Client: The target is a DUF2188 domain-containing protein from Rhodanobacter, possibly just one domain of it. The site spans strands, loops and a little helix.

Target sequence: MEIFYIPLNADAKHGWTIPIPRDGEKQFATRLEALAFARKLAQEESSIKRENNYLCVEGGDRRWRLFTADLMPVAE

Starting antibody Fv: VH: QITLKESGPTLVKPTQTLTLTCTFSGFSLFEDPMGASWIRQPPGKALEWLASIYLDVLIFYNPSLKSRLTVTKDTSKNQVVLTMTNMDPVDTATYYCARILRLYLDYWGQGTLVTVSS VL: DIQMTQSPSSLSTSVGDRVTITCRASQDISSKLAWYQQKPGKAPKLLIYDASRLQSGVASRFSGSGSGTDFTFTISSLQPEDVATYFCQQTFRDSWTFGQGTKLEIK

A model of the two together, with the target as the first chain:
């Protein structure tokens, strides 16, 4: 089970950093690019492991929410 | 100061339902993604994971015990509740709750010993 | 379920010695492994996460390594306060499992 974390605010020096399973990481200047990349990784990991992988996204209200790789909210 | 505390009965009769409450304080769900987990340890034996609830929505159970376990959360009280049905003397153990931070158990309660006996 | 097998089951060694404990997974778990310390009569304490990352506030004599199926936990120089049982745990699946534990004693 992989969970990719997408914080609301960028790191001032590195932007948004998304780890790549088994190798390295990638940095993005925008949250939308980071989210799109993490979604792609979550879909790929779901195909390999045959179980759900998730995106954990910090909203504007500073609350973290969980989504499936299809961007469906987990519960609600 | 982060704390977790287990509460509930210390003696349960066979076939009864165990209800344990984990009360947590000293941390905020706003800063990092968090959850709670239940783990048990029979006297002198290995740890056995029971169930977890992550971000109040993702619940997963030990598959060998899944039919007997229910986890719920009361966010207004900062509590997570474990219910385990049809208790048996082999279920005698210390029951812990622990905080999940990014899928690892970084803070544990002190545990509560539950004895299942006639 | 993914079985986690620790070796040795118990170990007795001297203060200042290097201690090595291994954990083997029944299948590839990538780096999704944690190490816990449990002192007698106490709850477990997280020492190592993601196979090799040291938890905040944990002494630097503790370390972990490995990936896939074979993992190693090391105490570089044993101290008297390190008497405990040590457990590994996998978080690769949504069905978490612990190793059976390694009891560490001082001669």
């Amino acid at each position: 089970m992989e969970i990719f974390y997408i914080p609301l605010n960028a790191d001032a020096k590195h932007g948004w950093t998304i780890p790549i399973p088994r190798d390295g990481e990638k940095q993005f200047a925008t949250r939308l690019e980071a989210l799109a990349f993490a979604r792609k990784l979550a879909q790929e990991e779901s195909s390999i492991k045959r179980e759900n992988n998730y995106l954990c996204v910090e909203g504007g209200d500073r609350r973290w929410r969980l989504f499936t790789a299809d961007l469906m909210p987990v519960a609600e | 100061q982060i704390t977790l505390k287990e509460s509930g009965p210390t003696l349960v009769k066979p076939t009864q339902t165990l209800t344990l409450t984990c009360t947590f304080s000293g941390f905020s769900l706003f800063e990092d993604p968090m959850g709670a987990s239940w783990i048990r340890q029979p006297p002198g034996k290995a740890l056995e994971w029971l169930a977890s609830i992550y971000l109040d929505v993702l619940i997963f159970y030990n598959p060998s015990l899944k039919s007997r376990l229910t986890v719920t959360k009361d966010t207004s009280k900062n509590q997570v509740v474990l219910t385990m049905t049809n208790m048996d003397p082999v279920d005698t153990a210390t029951y812990y709750c622990a905080r999940i931070l990014r899928l690892y158990l970084d803070y544990w309660g002190q545990g509560t010993l539950v004895t299942v006996s006639s | 379920d993914i079985q986690m097998t620790q070796s040795p089951s118990s170990l007795s060694t001297s203060v200042g010695d290097r201690v090595t404990i291994t954990c083997r997974a029944s299948q590839d778990i990538s780096s999704k492994l944690a190490w816990y310390q449990q002192k007698p009569g106490k709850a477990p304490k997280l020492l190592i996460y993601d196979a090799s990352r040291l938890q905040s506030g944990v002494a630097s004599r503790f370390s972990g390594s490995g990936s896939g199926t074979d993992f190693t936990f090391t105490i570089s120089s044993l101290q008297p306060e390190d008497v405990a049982t040590y457990f590994c745990q996998q978080t690769f699946r949504d069905s978490w499992t612990f190793g059976q534990g390694t009891k560490l004693e001082i001669k």

Consultant: All structures and binding outcomes here are computed predictions, not measurements. Numbering runs sequentially along each chain, without an antibody scheme. Binder residues are marked heavy or light. Initially, the heavy loops cover target I3, Y5, W64 and L66, while the light chain meets target M1, E2, K49 and E51.

Client: How does binding shift, if at all, with light F92Y?

Consultant: It shifts upward in the prediction, making this the running best. This CDR-L3 residue keeps its backbone hydrogen bond to target M1 and its packing against K49. It adds hydrogen bonds to target R22 and K49, and its neighbours gain backbone bonds. The hydroxyl plausibly helps settle the loop.

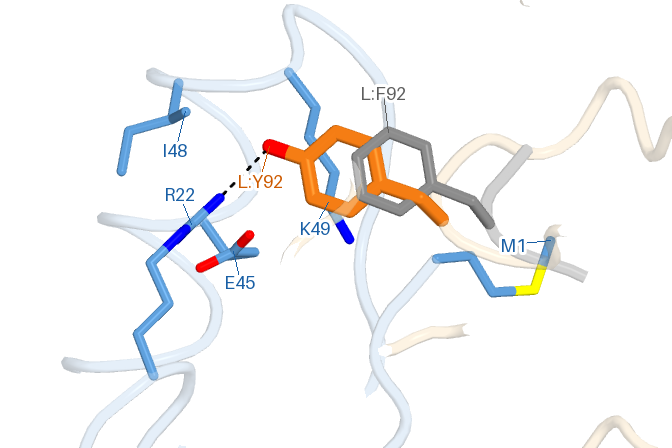
Light F92Y near target M1, R22 and K49, with the old side chain gray, the new orange and the target blue. Each close-up shows one of several predicted models, with close polar atoms joined by dashes; a bond that most other predictions lack is treated as absent in the text.

Client: What is your best estimate for light Y92Q: does it strengthen, weaken or preserve binding?

Consultant: Weakens it greatly, by this estimate. Tyrosine lay against target R22 and K49, whereas the glutamine variant cannot be placed reliably. That suggests polarity is no substitute for the ring.

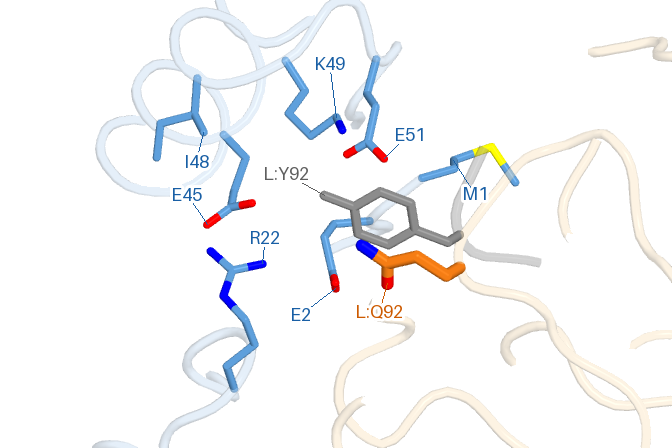
Light Y92Q near target M1, R22 and K49.

Client: Do heavy E31D and L101D leave binding unchanged?

Consultant: No, predicted binding drops sharply, with no dependable complex. Heavy E31 in CDR-H1 only grazed target W64, and heavy L101 in CDR-H3 had no consistent contact, so the contacts don't explain it.

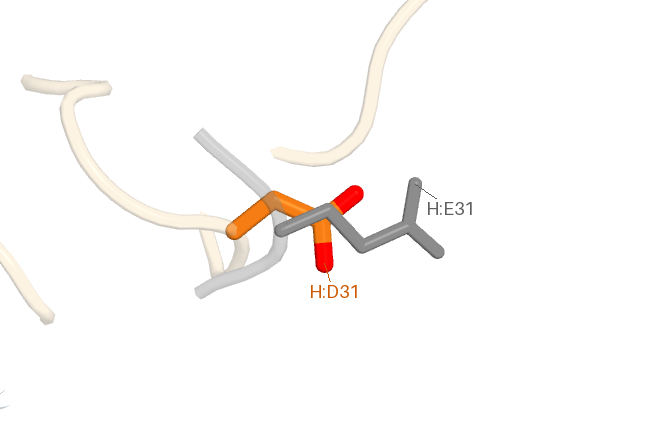
Heavy E31D overlaid on the earlier pose, with no target residue close enough to draw.

Client: Which way, if either, does binding move with heavy F30E and L103Y?

Consultant: Downward, as modelled. In CDR-H3, leucine packed against target M1 and I3; tyrosine instead hydrogen-bonds to E2 and the I3 backbone. Heavy E30 merely brushes target R63, and hydrogen bonds elsewhere disappear. Losing nonpolar packing may be the cost, but neither mutation is isolated.

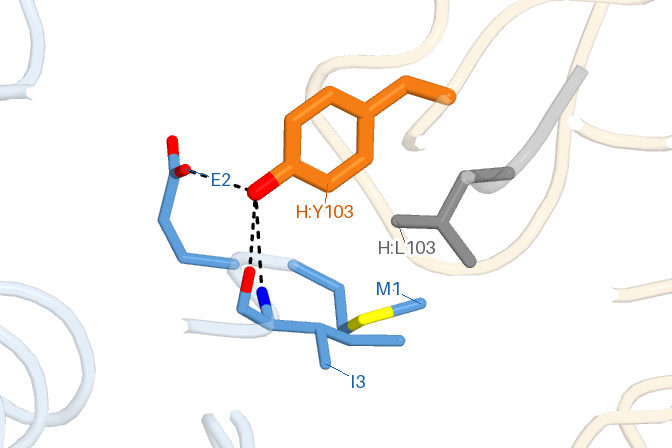
Heavy L103Y beside target M1, E2 and I3.

Client: Would you expect heavy Y54P and R102G, with light S30R and D94G, to strengthen, weaken or preserve binding?

Consultant: I'd expect severe weakening. Heavy Y54 and R102 touched target Y5, light S30 skimmed target R22, and light D94 met target E51. No credible pose remains. Proline might distort CDR-H2, or the new arginine might repel target R22.

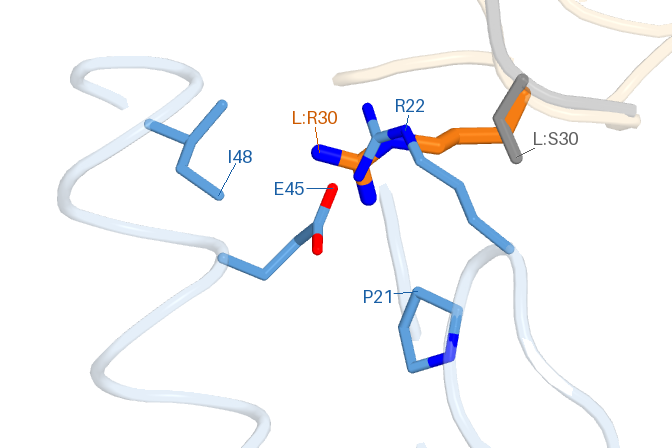
Light S30R overlaid on the earlier pose, near target P21 and R22.

Client: Is binding unchanged by heavy E31D, V57Y, F60L and R102W?

Consultant: No, computed binding falls steeply. Heavy V57, F60 and R102 rested on target V74, M1 and Y5, respectively. The bulkier rings may not fit, but without a trustworthy structure that is conjecture.

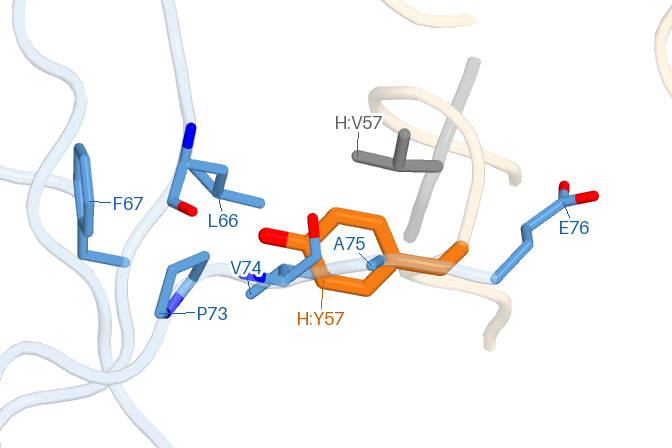
Heavy V57Y overlaid on the earlier pose, near target L66 and V74.

Client: How does binding respond to heavy E31D, M34G and I59K with light D94S?

Consultant: It shifts upward in the prediction, and all four join the running best. Heavy 59 in CDR-H2, previously without a lasting contact, forms a salt bridge with target E76. Light S94 hydrogen-bonds to target E51, where aspartate put like charges together. Either could help, despite lost hydrogen bonds elsewhere, including light Y92's to target R22. Heavy 31 and 34 gain no contacts.

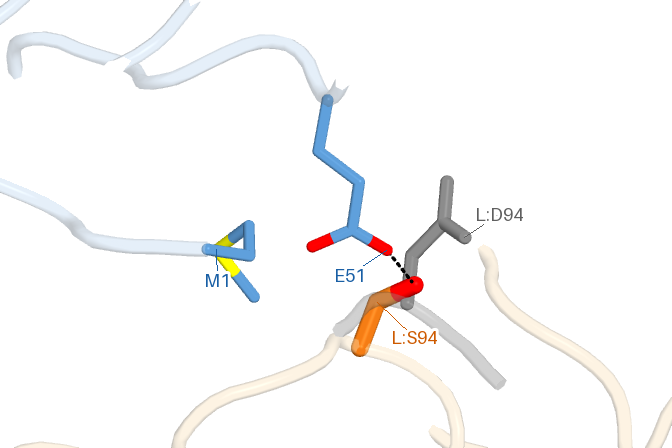
Light D94S beside target M1 and E51.

Client: What is your estimate for light S31Y with T91S?

Consultant: Binding is roughly preserved, by this estimate, so the running best stays. Light 31 in CDR-L1 moves its packing from target R22 and D23 to P21 and R22. Target D23 loses both a salt bridge and a like-charge neighbour, which may cancel. Light 91 still hardly reaches target M1.

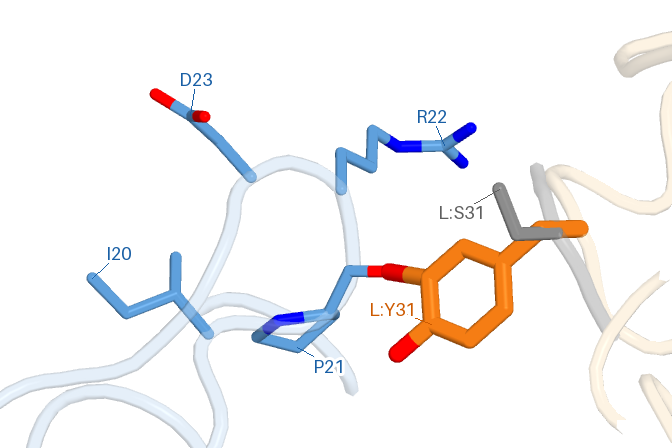
Light S31Y near target P21, R22 and D23.

Client: Do heavy Y54K and V57Y, plus light S31G and Y92H, leave binding unchanged?

Consultant: No, predicted binding goes far down, and the pose is unresolved. The old side chains packed against target M1, I3, R22, K49 and V74. Losing two interface tyrosines is a plausible cause, though this step cannot apportion blame.

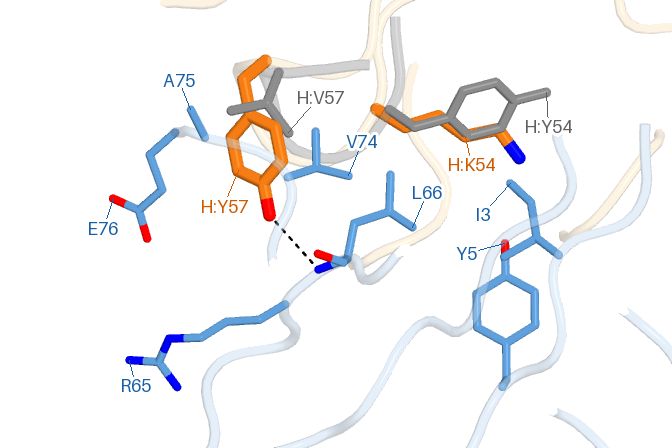
Heavy V57Y and Y54K near target I3, Y5, L66 and V74.

Client: How does binding shift, if at all, with light S30D and D50S?

Consultant: Upward, as computed, and both mutations are carried forward. Light 30 keeps its hydrogen bond to the target R22 backbone, adding a salt bridge to that arginine and packing against P21 and R22. In CDR-L2, serine hydrogen-bonds to target D23, which previously faced another aspartate. Better charge matching is the likely reason.

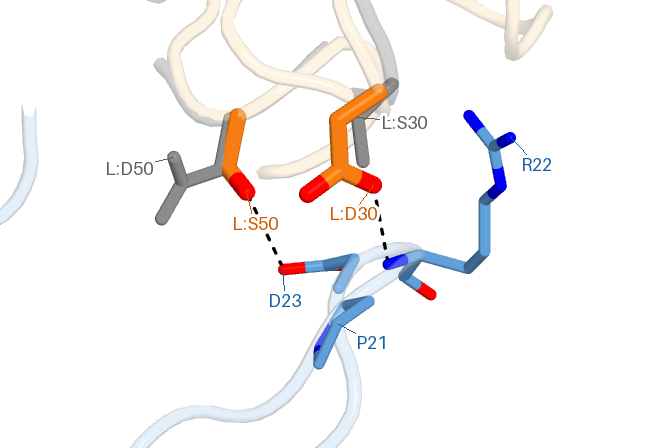
Light S30D and D50S beside target P21, R22 and D23.

Client: Would heavy L58R strengthen, weaken or preserve binding?

Consultant: Weaken it, by this estimate. Like leucine, arginine lies against target Y54, L66 and V74, but its charge probably suits that hydrophobic patch poorly. Light R53 also loses some contact with target D23.

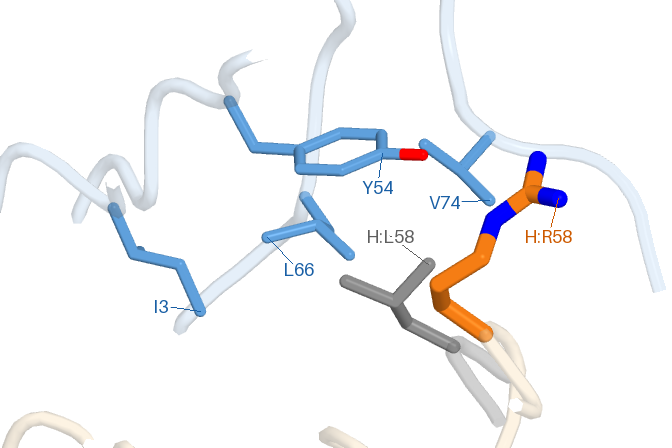
Heavy L58R among target Y54, L66 and V74.

Client: Does binding stay the same with heavy P33L and light R53H?

Consultant: No, modelled binding goes down substantially. Light R53 formed salt bridges with target D23 and E25, while histidine holds nothing consistently. Heavy 33 still meets target Y5 and W64, but heavy L55 slips off target W64 and R65. Either mutation could be responsible.

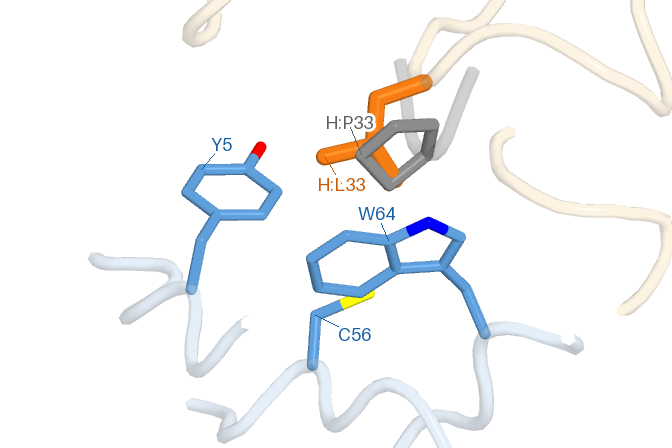
Heavy P33L near target Y5, C56 and W64.

Client: Can you tell me how binding shifts with heavy R102G?

Consultant: It doesn't shift appreciably in the prediction, and the running best stands. Both residues only graze target Y5, so the arginine seems dispensable, although heavy L58 and L103 lose some packing.

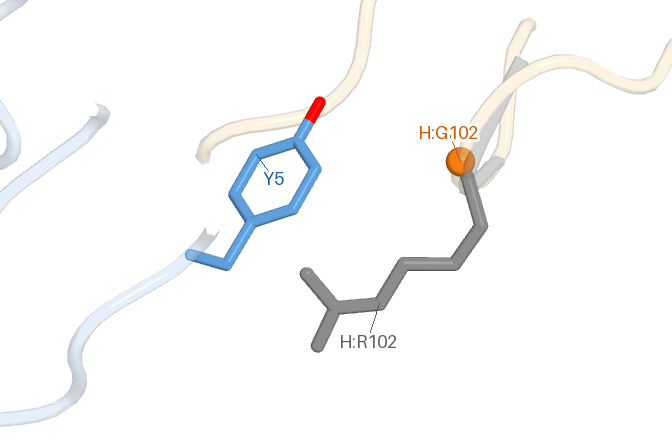
Heavy R102G beside target Y5.

Client: Your best estimate for heavy Y54S and L55W with light D28N and S94I?

Consultant: Binding weakens greatly, by this estimate, leaving no convincing arrangement. Heavy Y54 covered target M1 and I3, and heavy L55 covered target W64 to L66. Light D28 paired with target R22, and light S94 hydrogen-bonded to target E51. Packing and polar bonds may both suffer.

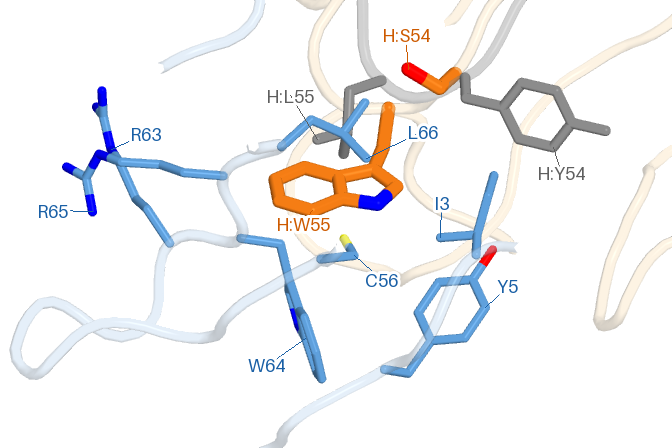
Heavy L55W and Y54S overlaid on the earlier pose, near target I3, W64 and L66.

Client: Do heavy R102N and light R93F leave binding unchanged?

Consultant: Yes, essentially unchanged as predicted, and neither is kept. Heavy 102 remains marginal. Light 93 trades a hydrogen bond to the target K49 backbone for packing against E51, while light Y92 gains a bond to target K49, perhaps compensating.

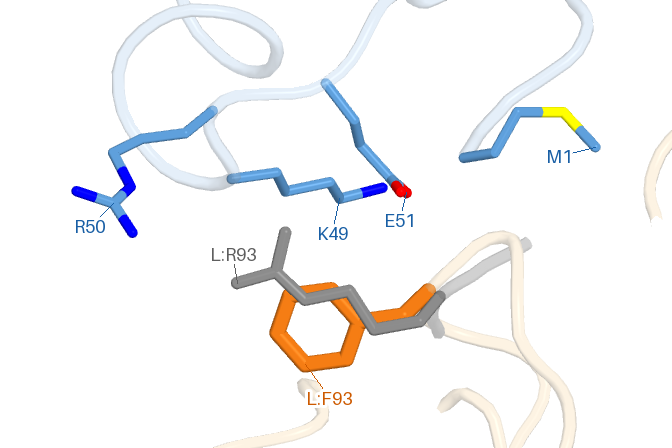
Light R93F near target K49 and E51.

Client: How does binding move, if at all, with heavy Y54F and F60T?

Consultant: It hardly moves in the model, so the running best stays. Phenylalanine still covers target M1 and I3, suggesting the hydroxyl is unnecessary. Threonine keeps contact with target M1 but loses target Y54.

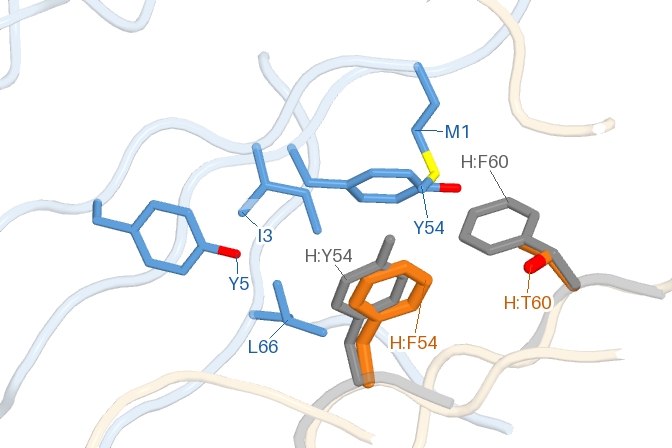
Heavy Y54F and F60T near target M1, I3 and Y54.

Client: Which design is best overall?

Consultant: The one carrying heavy E31D, M34G and I59K with light S30D, D50S, F92Y and D94S. It is predicted to bind far better than the start, with a confidently modelled interface.

Its sequence: VH: QITLKESGPTLVKPTQTLTLTCTFSGFSLFDDPGGASWIRQPPGKALEWLASIYLDVLKFYNPSLKSRLTVTKDTSKNQVVLTMTNMDPVDTATYYCARILRLYLDYWGQGTLVTVSS VL: DIQMTQSPSSLSTSVGDRVTITCRASQDIDSKLAWYQQKPGKAPKLLIYSASRLQSGVASRFSGSGSGTDFTFTISSLQPEDVATYFCQQTYRSSWTFGQGTKLEIK

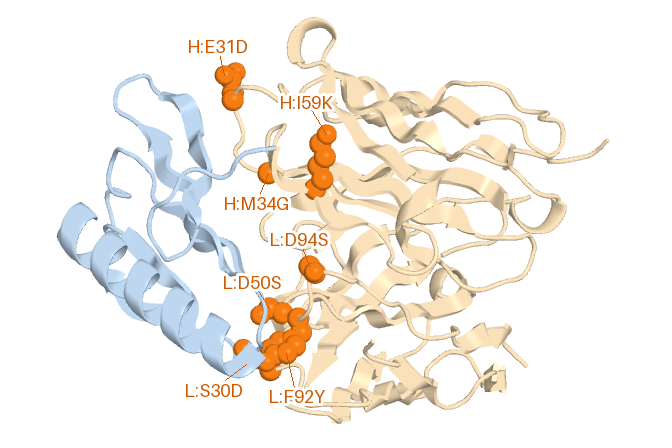
The final complex, with the target pale blue, the binder pale orange and side chains changed from the start as orange spheres.

Client: What does this target want from a binder?

Consultant: The predictions favor largely nonpolar packing from the heavy chain: P33 against target Y5 and W64, leucines at heavy 55 and 58 around target L66, and a ring at heavy 54 plus heavy L103 over target M1 and I3.

From the light chain, they favor tyrosine at 92 and matched charges: acids at 28 and 30 facing target R22, K32 facing target E2, and R53 facing target D23 and E25. Serines at light 50 and 94 appear to suit target D23 and E51. Heavy 102 is permissive, as heavy 60 and light 93 seem to be.

They disfavor glutamine at light 92, arginine at heavy 58 and, probably, acids facing acids. Preferences drawn from combined mutations are less certain than those from single ones.